# Designing a minibinder against an EthD domain

Exposed β-strands pose a double chemical problem: their nonpolar side chains favor burial, while backbone groups at their edges and in nearby loops need hydrogen-bond partners once water is displaced. A 94-residue minibinder faced such a surface on an EthD domain-containing protein from unclassified Candidatus Rokubacteria. All structures and binding effects described here were computed, not measured.

Target sequence: MVGSFDFNRERFTLDQAERHYREYHVPLARRLPGLRRYVIGPLVATRTVPAERHRAAILGFDSLEALRAAYGSPVGQELRVDEGNLLAQPRAILLAGEEIL

Starting binder: MSVLEEFREVAKNLKDGEYAATKLGDAEIWLVRKDGYLLLYVSGKLSEKEKEELISFLDEIKKDLGISEKVIEKIKETIRENENVVVKAKMKLR

Backbone model:
Amino acid sequence: MVGSFDFNRERFTLDQAERHYREYHVPLARRLPGLRRYVIGPLVATRTVPAERHRAAILGFDSLEALRAAYGSPVGQELRVDEGNLLAQPRAILLAGEEIL
Amino acid sequence: MSVLEEFREVAKNLKDGEYAATKLGDAEIWLVRKDGYLLLYVSGKLSEKEKEELISFLDEIKKDLGISEKVIEKIKETIRENENVVVKAKMKLR
């Protein structure tokens, strides 16, 4: 899974959002059952990403079924709730299949 | 300037740990630079014209970033063979 989001600036200052992301959201996401890969980083501004810099992430699982099970877990449900509070306009794509090298 | 012309410049200037994304038609195109690799993710439906644009973009970044022709040709084959394109690729830079 690869995705991006803005922080919810209606509810958080940027500093508050970054602190909550680092101190609560990321540690919670690391606890997803079956999570094999978790890479976070900034999303570069383009025509589709306005002036405010936002976050993106890769979350890797062994299968689509493992990903679905993770988000159905208590940790996954808590993570969905936190996403609804902390994030604005979250977007993600799911990619199955082998990696081309 | 087209979407992919802008995205080519973004790809050239992407720093370690950075993500970039754009849309081409109904498809999402993602680039991630990490640890001497460029990661490419494509997901969505592309018209034949949009496939040609994406293939041209791949040739351009191959030259710009010194990516192996072998990995680029495998990506192109996947794009050509499928109406709904799904690409996950890891391309060593230089």

Each design changed the baseline, meaning the best binder so far, and was compared with it.

## The binder's sheet face

Y19H, in the binder's first strand, was likely a large setback for predicted binding. The tyrosine had rested against target V2, G41, L43, A56, A57 and I58 and hydrogen-bonded to the backbone of V39 and I58. With histidine, no reliable complex emerged. A smaller, more polar ring probably suited this nonpolar patch poorly.

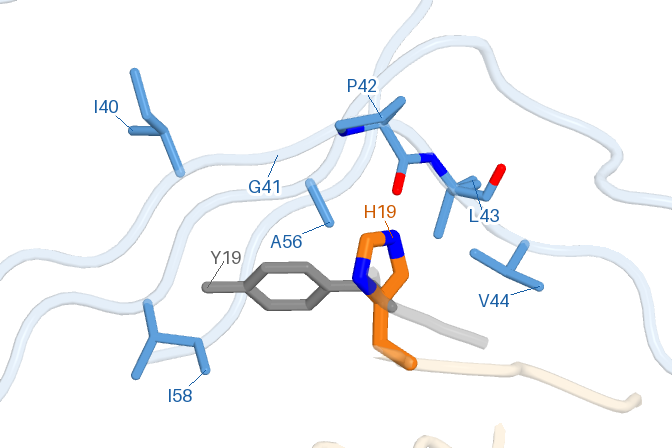
Y19H beside target G41, L43, A56 and I58, with the old side chain gray, the new one orange and target residues blue. Dashes in these pictures mark polar contacts in a single prediction; the description keeps to bonds found in a majority of the models.

Modeling suggested that, upon L39F in the third strand, the binder lost affinity. Leucine had grazed target R37 and I58, whereas phenylalanine grazed R37 and E99. Binder Y19 also lost its packing against target V2, and binder K90 came near the like-charged target R37, so the bulkier ring may have shifted the fit.

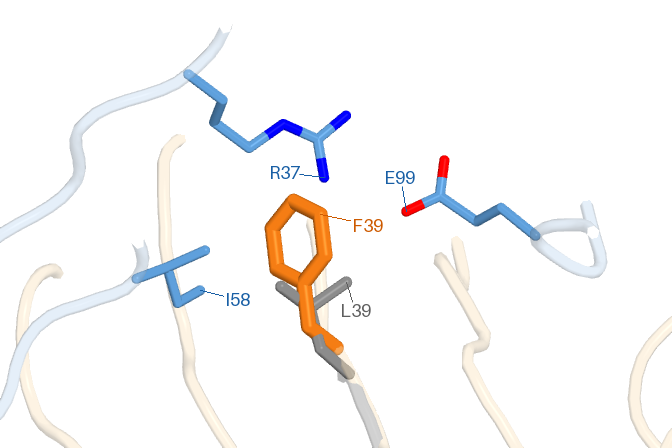
L39F with target R37, I58 and E99.

Y41W, in the same strand, seemed to diminish predicted affinity sharply. Tyrosine had covered target V2, I58 and L95, but the tryptophan variant could not be placed with confidence. The larger indole perhaps lacked room.

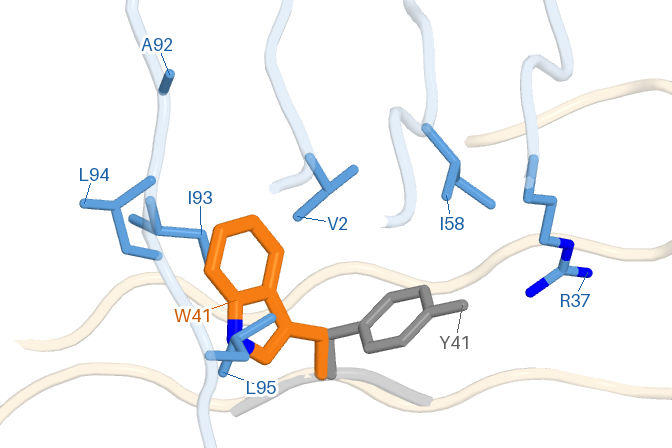
Y41W laid onto the earlier design's pose, near target V2, I58 and L95.

## The target's polar loop and tail

T22E, in the first strand, was worth a look, because it greatly improved modelled binding. Threonine had only brushed target T48. Glutamate packed against that residue, hydrogen-bonded to it, and bonded to the backbone of target R47 and T48. Its longer reach plausibly brought a carboxylate, a good acceptor, to the loop's donors.

Nearby, binder V3 gained packing against target R47, while binder S2 and E6 gave up hydrogen bonds to that arginine and E6 stopped packing against it. T22E was carried forward as the new baseline.

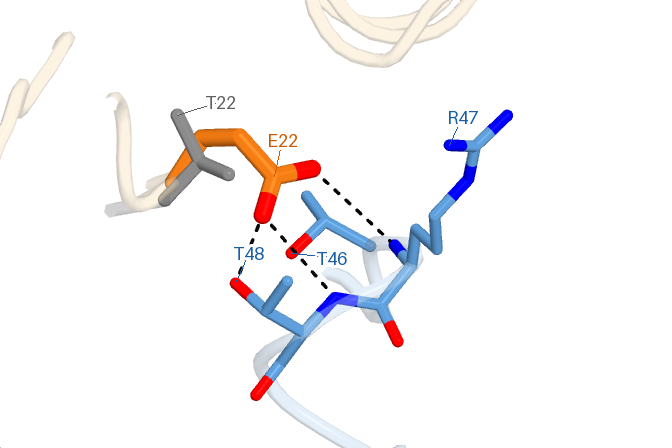
T22E with target T46, R47 and T48.

Versus this baseline, the A89V variant was predicted to be much the weaker binder. Alanine, in the fourth strand, had made only glancing contact with target E99 and I100, and valine left the complex uncertain. The flanking binder residues K88 and K90 had paired with the backbone of target I100, an arrangement that a branched side chain may have crowded.

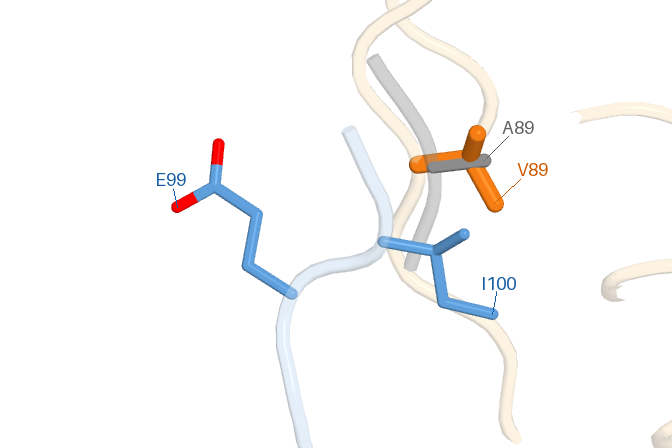
A89V with target E99 and I100.

A89K was likely a major setback for computed binding. Lysine might have complemented target E99, which alanine had scarcely reached, yet no dependable binding mode was found. Together with valine, it suggested that small size mattered more here than charge.

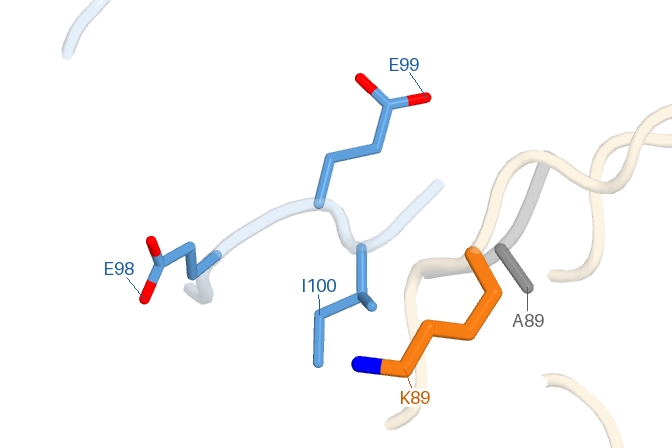
A89K with target E98, E99 and I100.

## The binder's first strand and first helix

Modeling suggested that, upon Y19R, the binder lost much of its affinity. Arginine gave no trustworthy complex to compare with tyrosine's packing around target L43, A56 and I58. Burying a charge among those residues was presumably costly.

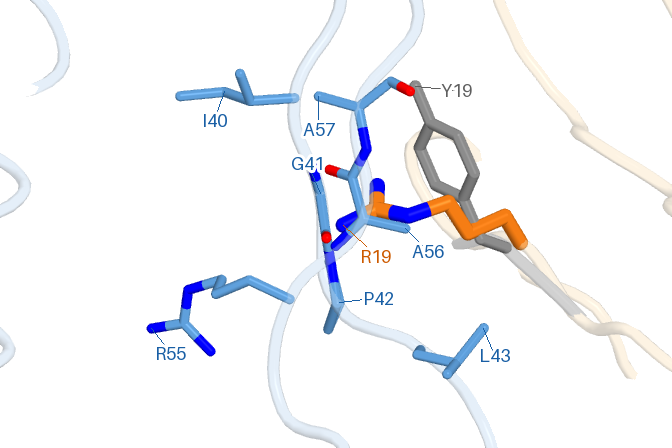
Y19R laid onto the earlier design's pose, near target L43, R55 and A56.

E22A seemed to diminish predicted affinity greatly. Alanine merely skimmed target T46, T48 and V49, and glutamate's hydrogen bonds to the loop disappeared. Binder V3 moved from target R47 to T48, and binder W30 lost target I93. New contacts from binder E6 to target T46 and R47 apparently could not replace the carboxylate.

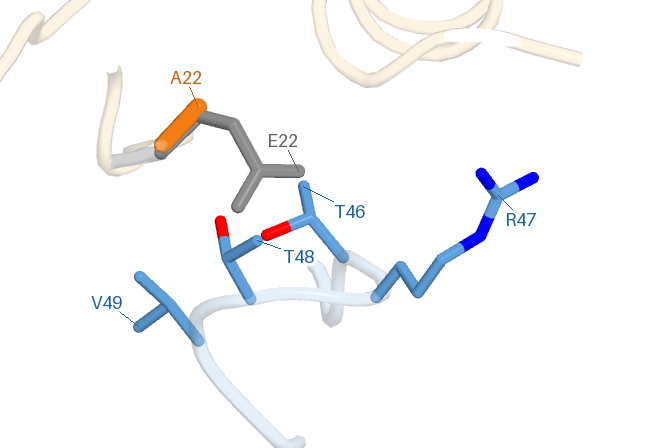
E22A with target T46, R47, T48 and V49.

V3A, in the first helix, deserved a look, because it impaired modelled binding. Valine had leaned on target R47, which alanine hardly reached. Binder E6 lost its salt bridge to that arginine, and binder E22 lost its hydrogen bonds to the loop backbone. Valine may therefore have steadied the loop for its polar partners.

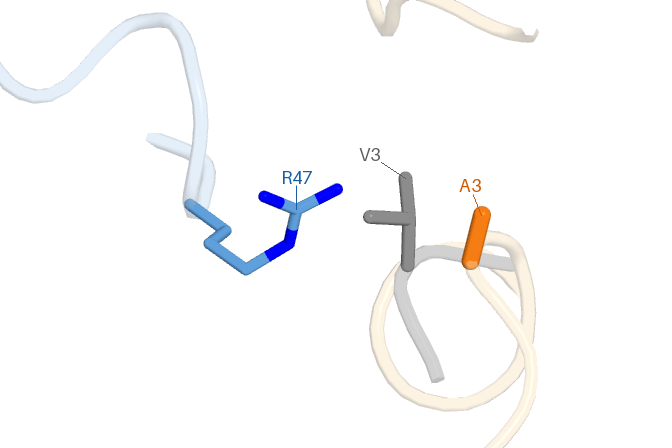
V3A with target R47.

Against the baseline, the E22H variant was probably a far weaker binder, by prediction. Glutamate's bonds to target R47 and T48 gave way to an unresolved binding mode. Histidine can form hydrogen bonds, but its mostly neutral ring was presumably a poor substitute for a carboxylate in both charge and geometry.

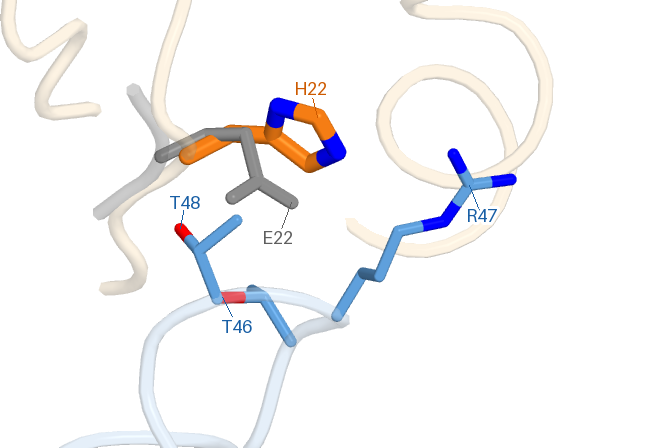
E22H laid onto the earlier design's pose, near target T46, R47 and T48.

E6K, in the first helix, was likely a severe setback for predicted affinity. Glutamate had formed a salt bridge with target R47, and the lysine variant had no convincing placement. Reversing the charge plausibly turned attraction into repulsion.

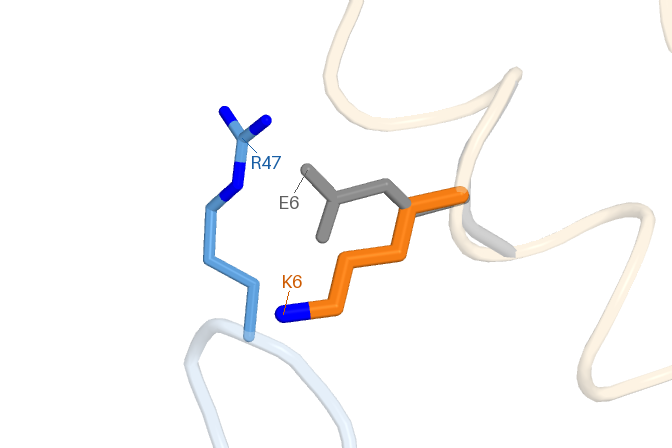
E6K laid onto the earlier design's pose, near target R47.

Modeling suggested that, upon E22W, the binder lost a great deal of affinity. Tryptophan lay against target T46 but made none of glutamate's hydrogen bonds. Although binder E6 gained loop contacts, binder F7 and V10 came away from target T46, and binder L14 from target V44. Bulk apparently disturbed neighboring packing without satisfying the loop.

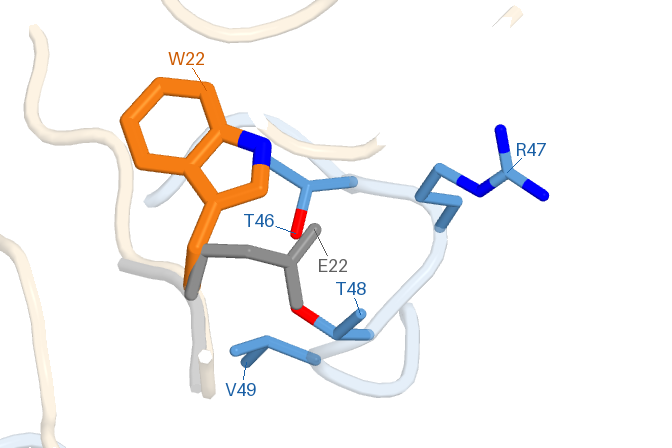
E22W with target T46, R47, T48 and V49.

V3S seemed to cut computed affinity steeply. Like alanine, serine kept little of valine's contact with target R47, and binder E22 again lost its bonds to the backbone of target R47 and T48. This supported a role for nonpolar bulk here, though the contacts did not explain why serine fared worse than alanine.

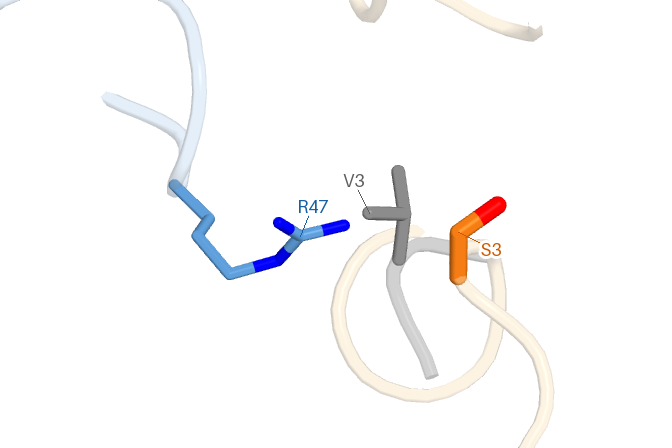
V3S with target R47.

V10W, further along the first helix, merited attention, because it impaired predicted binding. Valine had packed against target T46, while tryptophan met V44 instead. Binder W30 traded target I93 for A56, binder Y19 lost target V2, and binder K88 gained a hydrogen bond to the backbone of target L95. The large ring may have nudged the whole interface into a poorer fit.

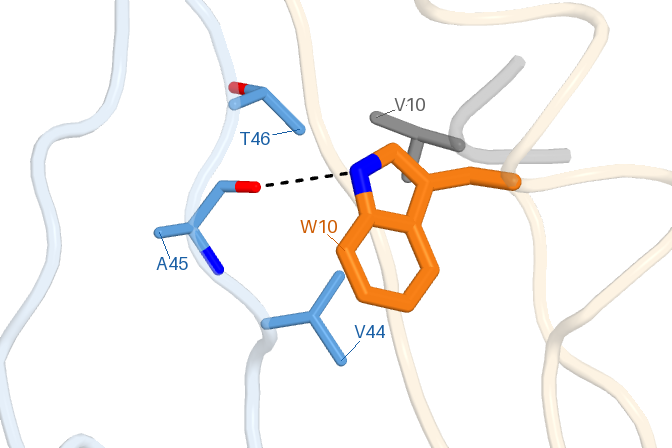
V10W with target V44, A45 and T46.

## The target's nonpolar patch

Compared with the baseline, the Y19K variant was expected to bind far more weakly. Tyrosine's seat against target G41, L43, A56 and I58 had no credible counterpart with lysine. As with arginine, a flexible, charged chain probably could not stand in for an aromatic ring.

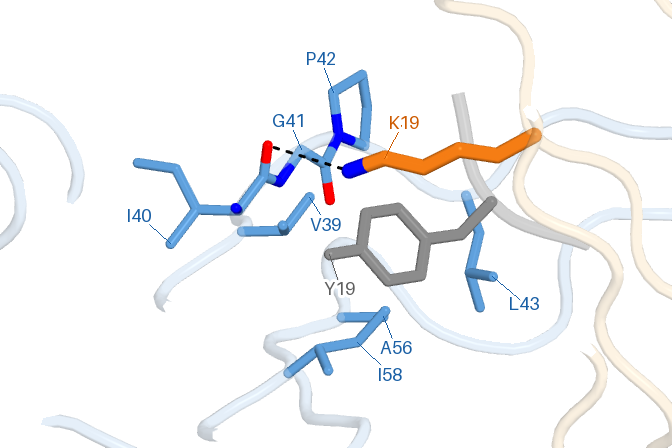
Y19K with target V39, G41, L43, A56 and I58.

Y19F was likely an improvement in predicted binding. Removing the hydroxyl cost the hydrogen bonds to the backbone of target V39 and I58, but the ring kept its packing partners and added target V39 and I40. Main-chain pairing with target P42 and V44 survived. Elsewhere, binder E28 and S43 gained packing against target I93 and L95, respectively, and binder Y41 hydrogen-bonded to target R37.

Given the results for histidine, arginine and lysine, this patch appeared to reward nonpolar aromatic surface. A buried hydroxyl does not always repay the cost of leaving water, even when it finds partners. Y19F was kept.

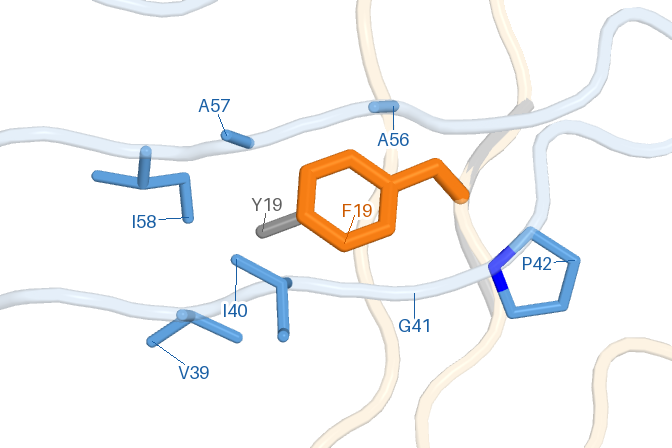
Y19F with target V39, I40, G41, A56 and I58.

## What the target asked of a binder

The best design combined T22E and Y19F. It had a confidently modelled interface and was predicted to bind far better than the starting binder.

Final binder: MSVLEEFREVAKNLKDGEFAAEKLGDAEIWLVRKDGYLLLYVSGKLSEKEKEELISFLDEIKKDLGISEKVIEKIKETIRENENVVVKAKMKLR

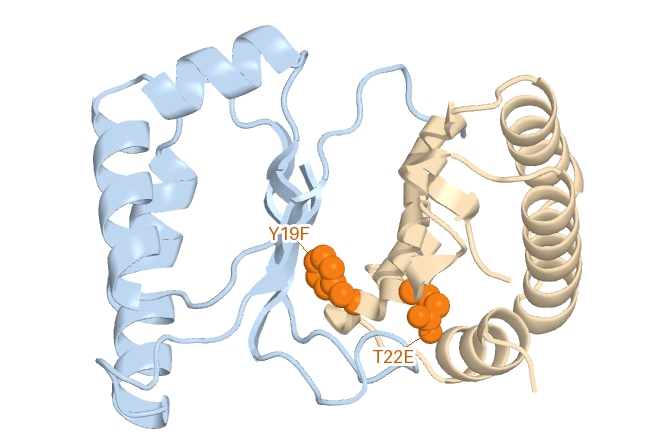
The whole final complex, with the target pale blue, the binder pale orange and the side chains changed by Y19F and T22E as orange spheres.

The predictions favored a nonpolar aromatic center with hydrogen bonds at its edges. Over the target's strands, phenylalanine was the best residue tried at binder position 19, alongside binder Y41 and the untested W30. At the target's R47 and T48, the models preferred glutamate at binder position 22, supported by valine at 3 and an acidic side chain at 6. At the target's tail, they favored a small alanine at binder position 89, between the residues that paired with the backbone of target I100.

On the binder, the predictions argued against histidine or a positive charge at 19, loss of the carboxylate at 22, charge reversal at 6, smaller side chains at 3, and added bulk at 10, 39, 41 or 89.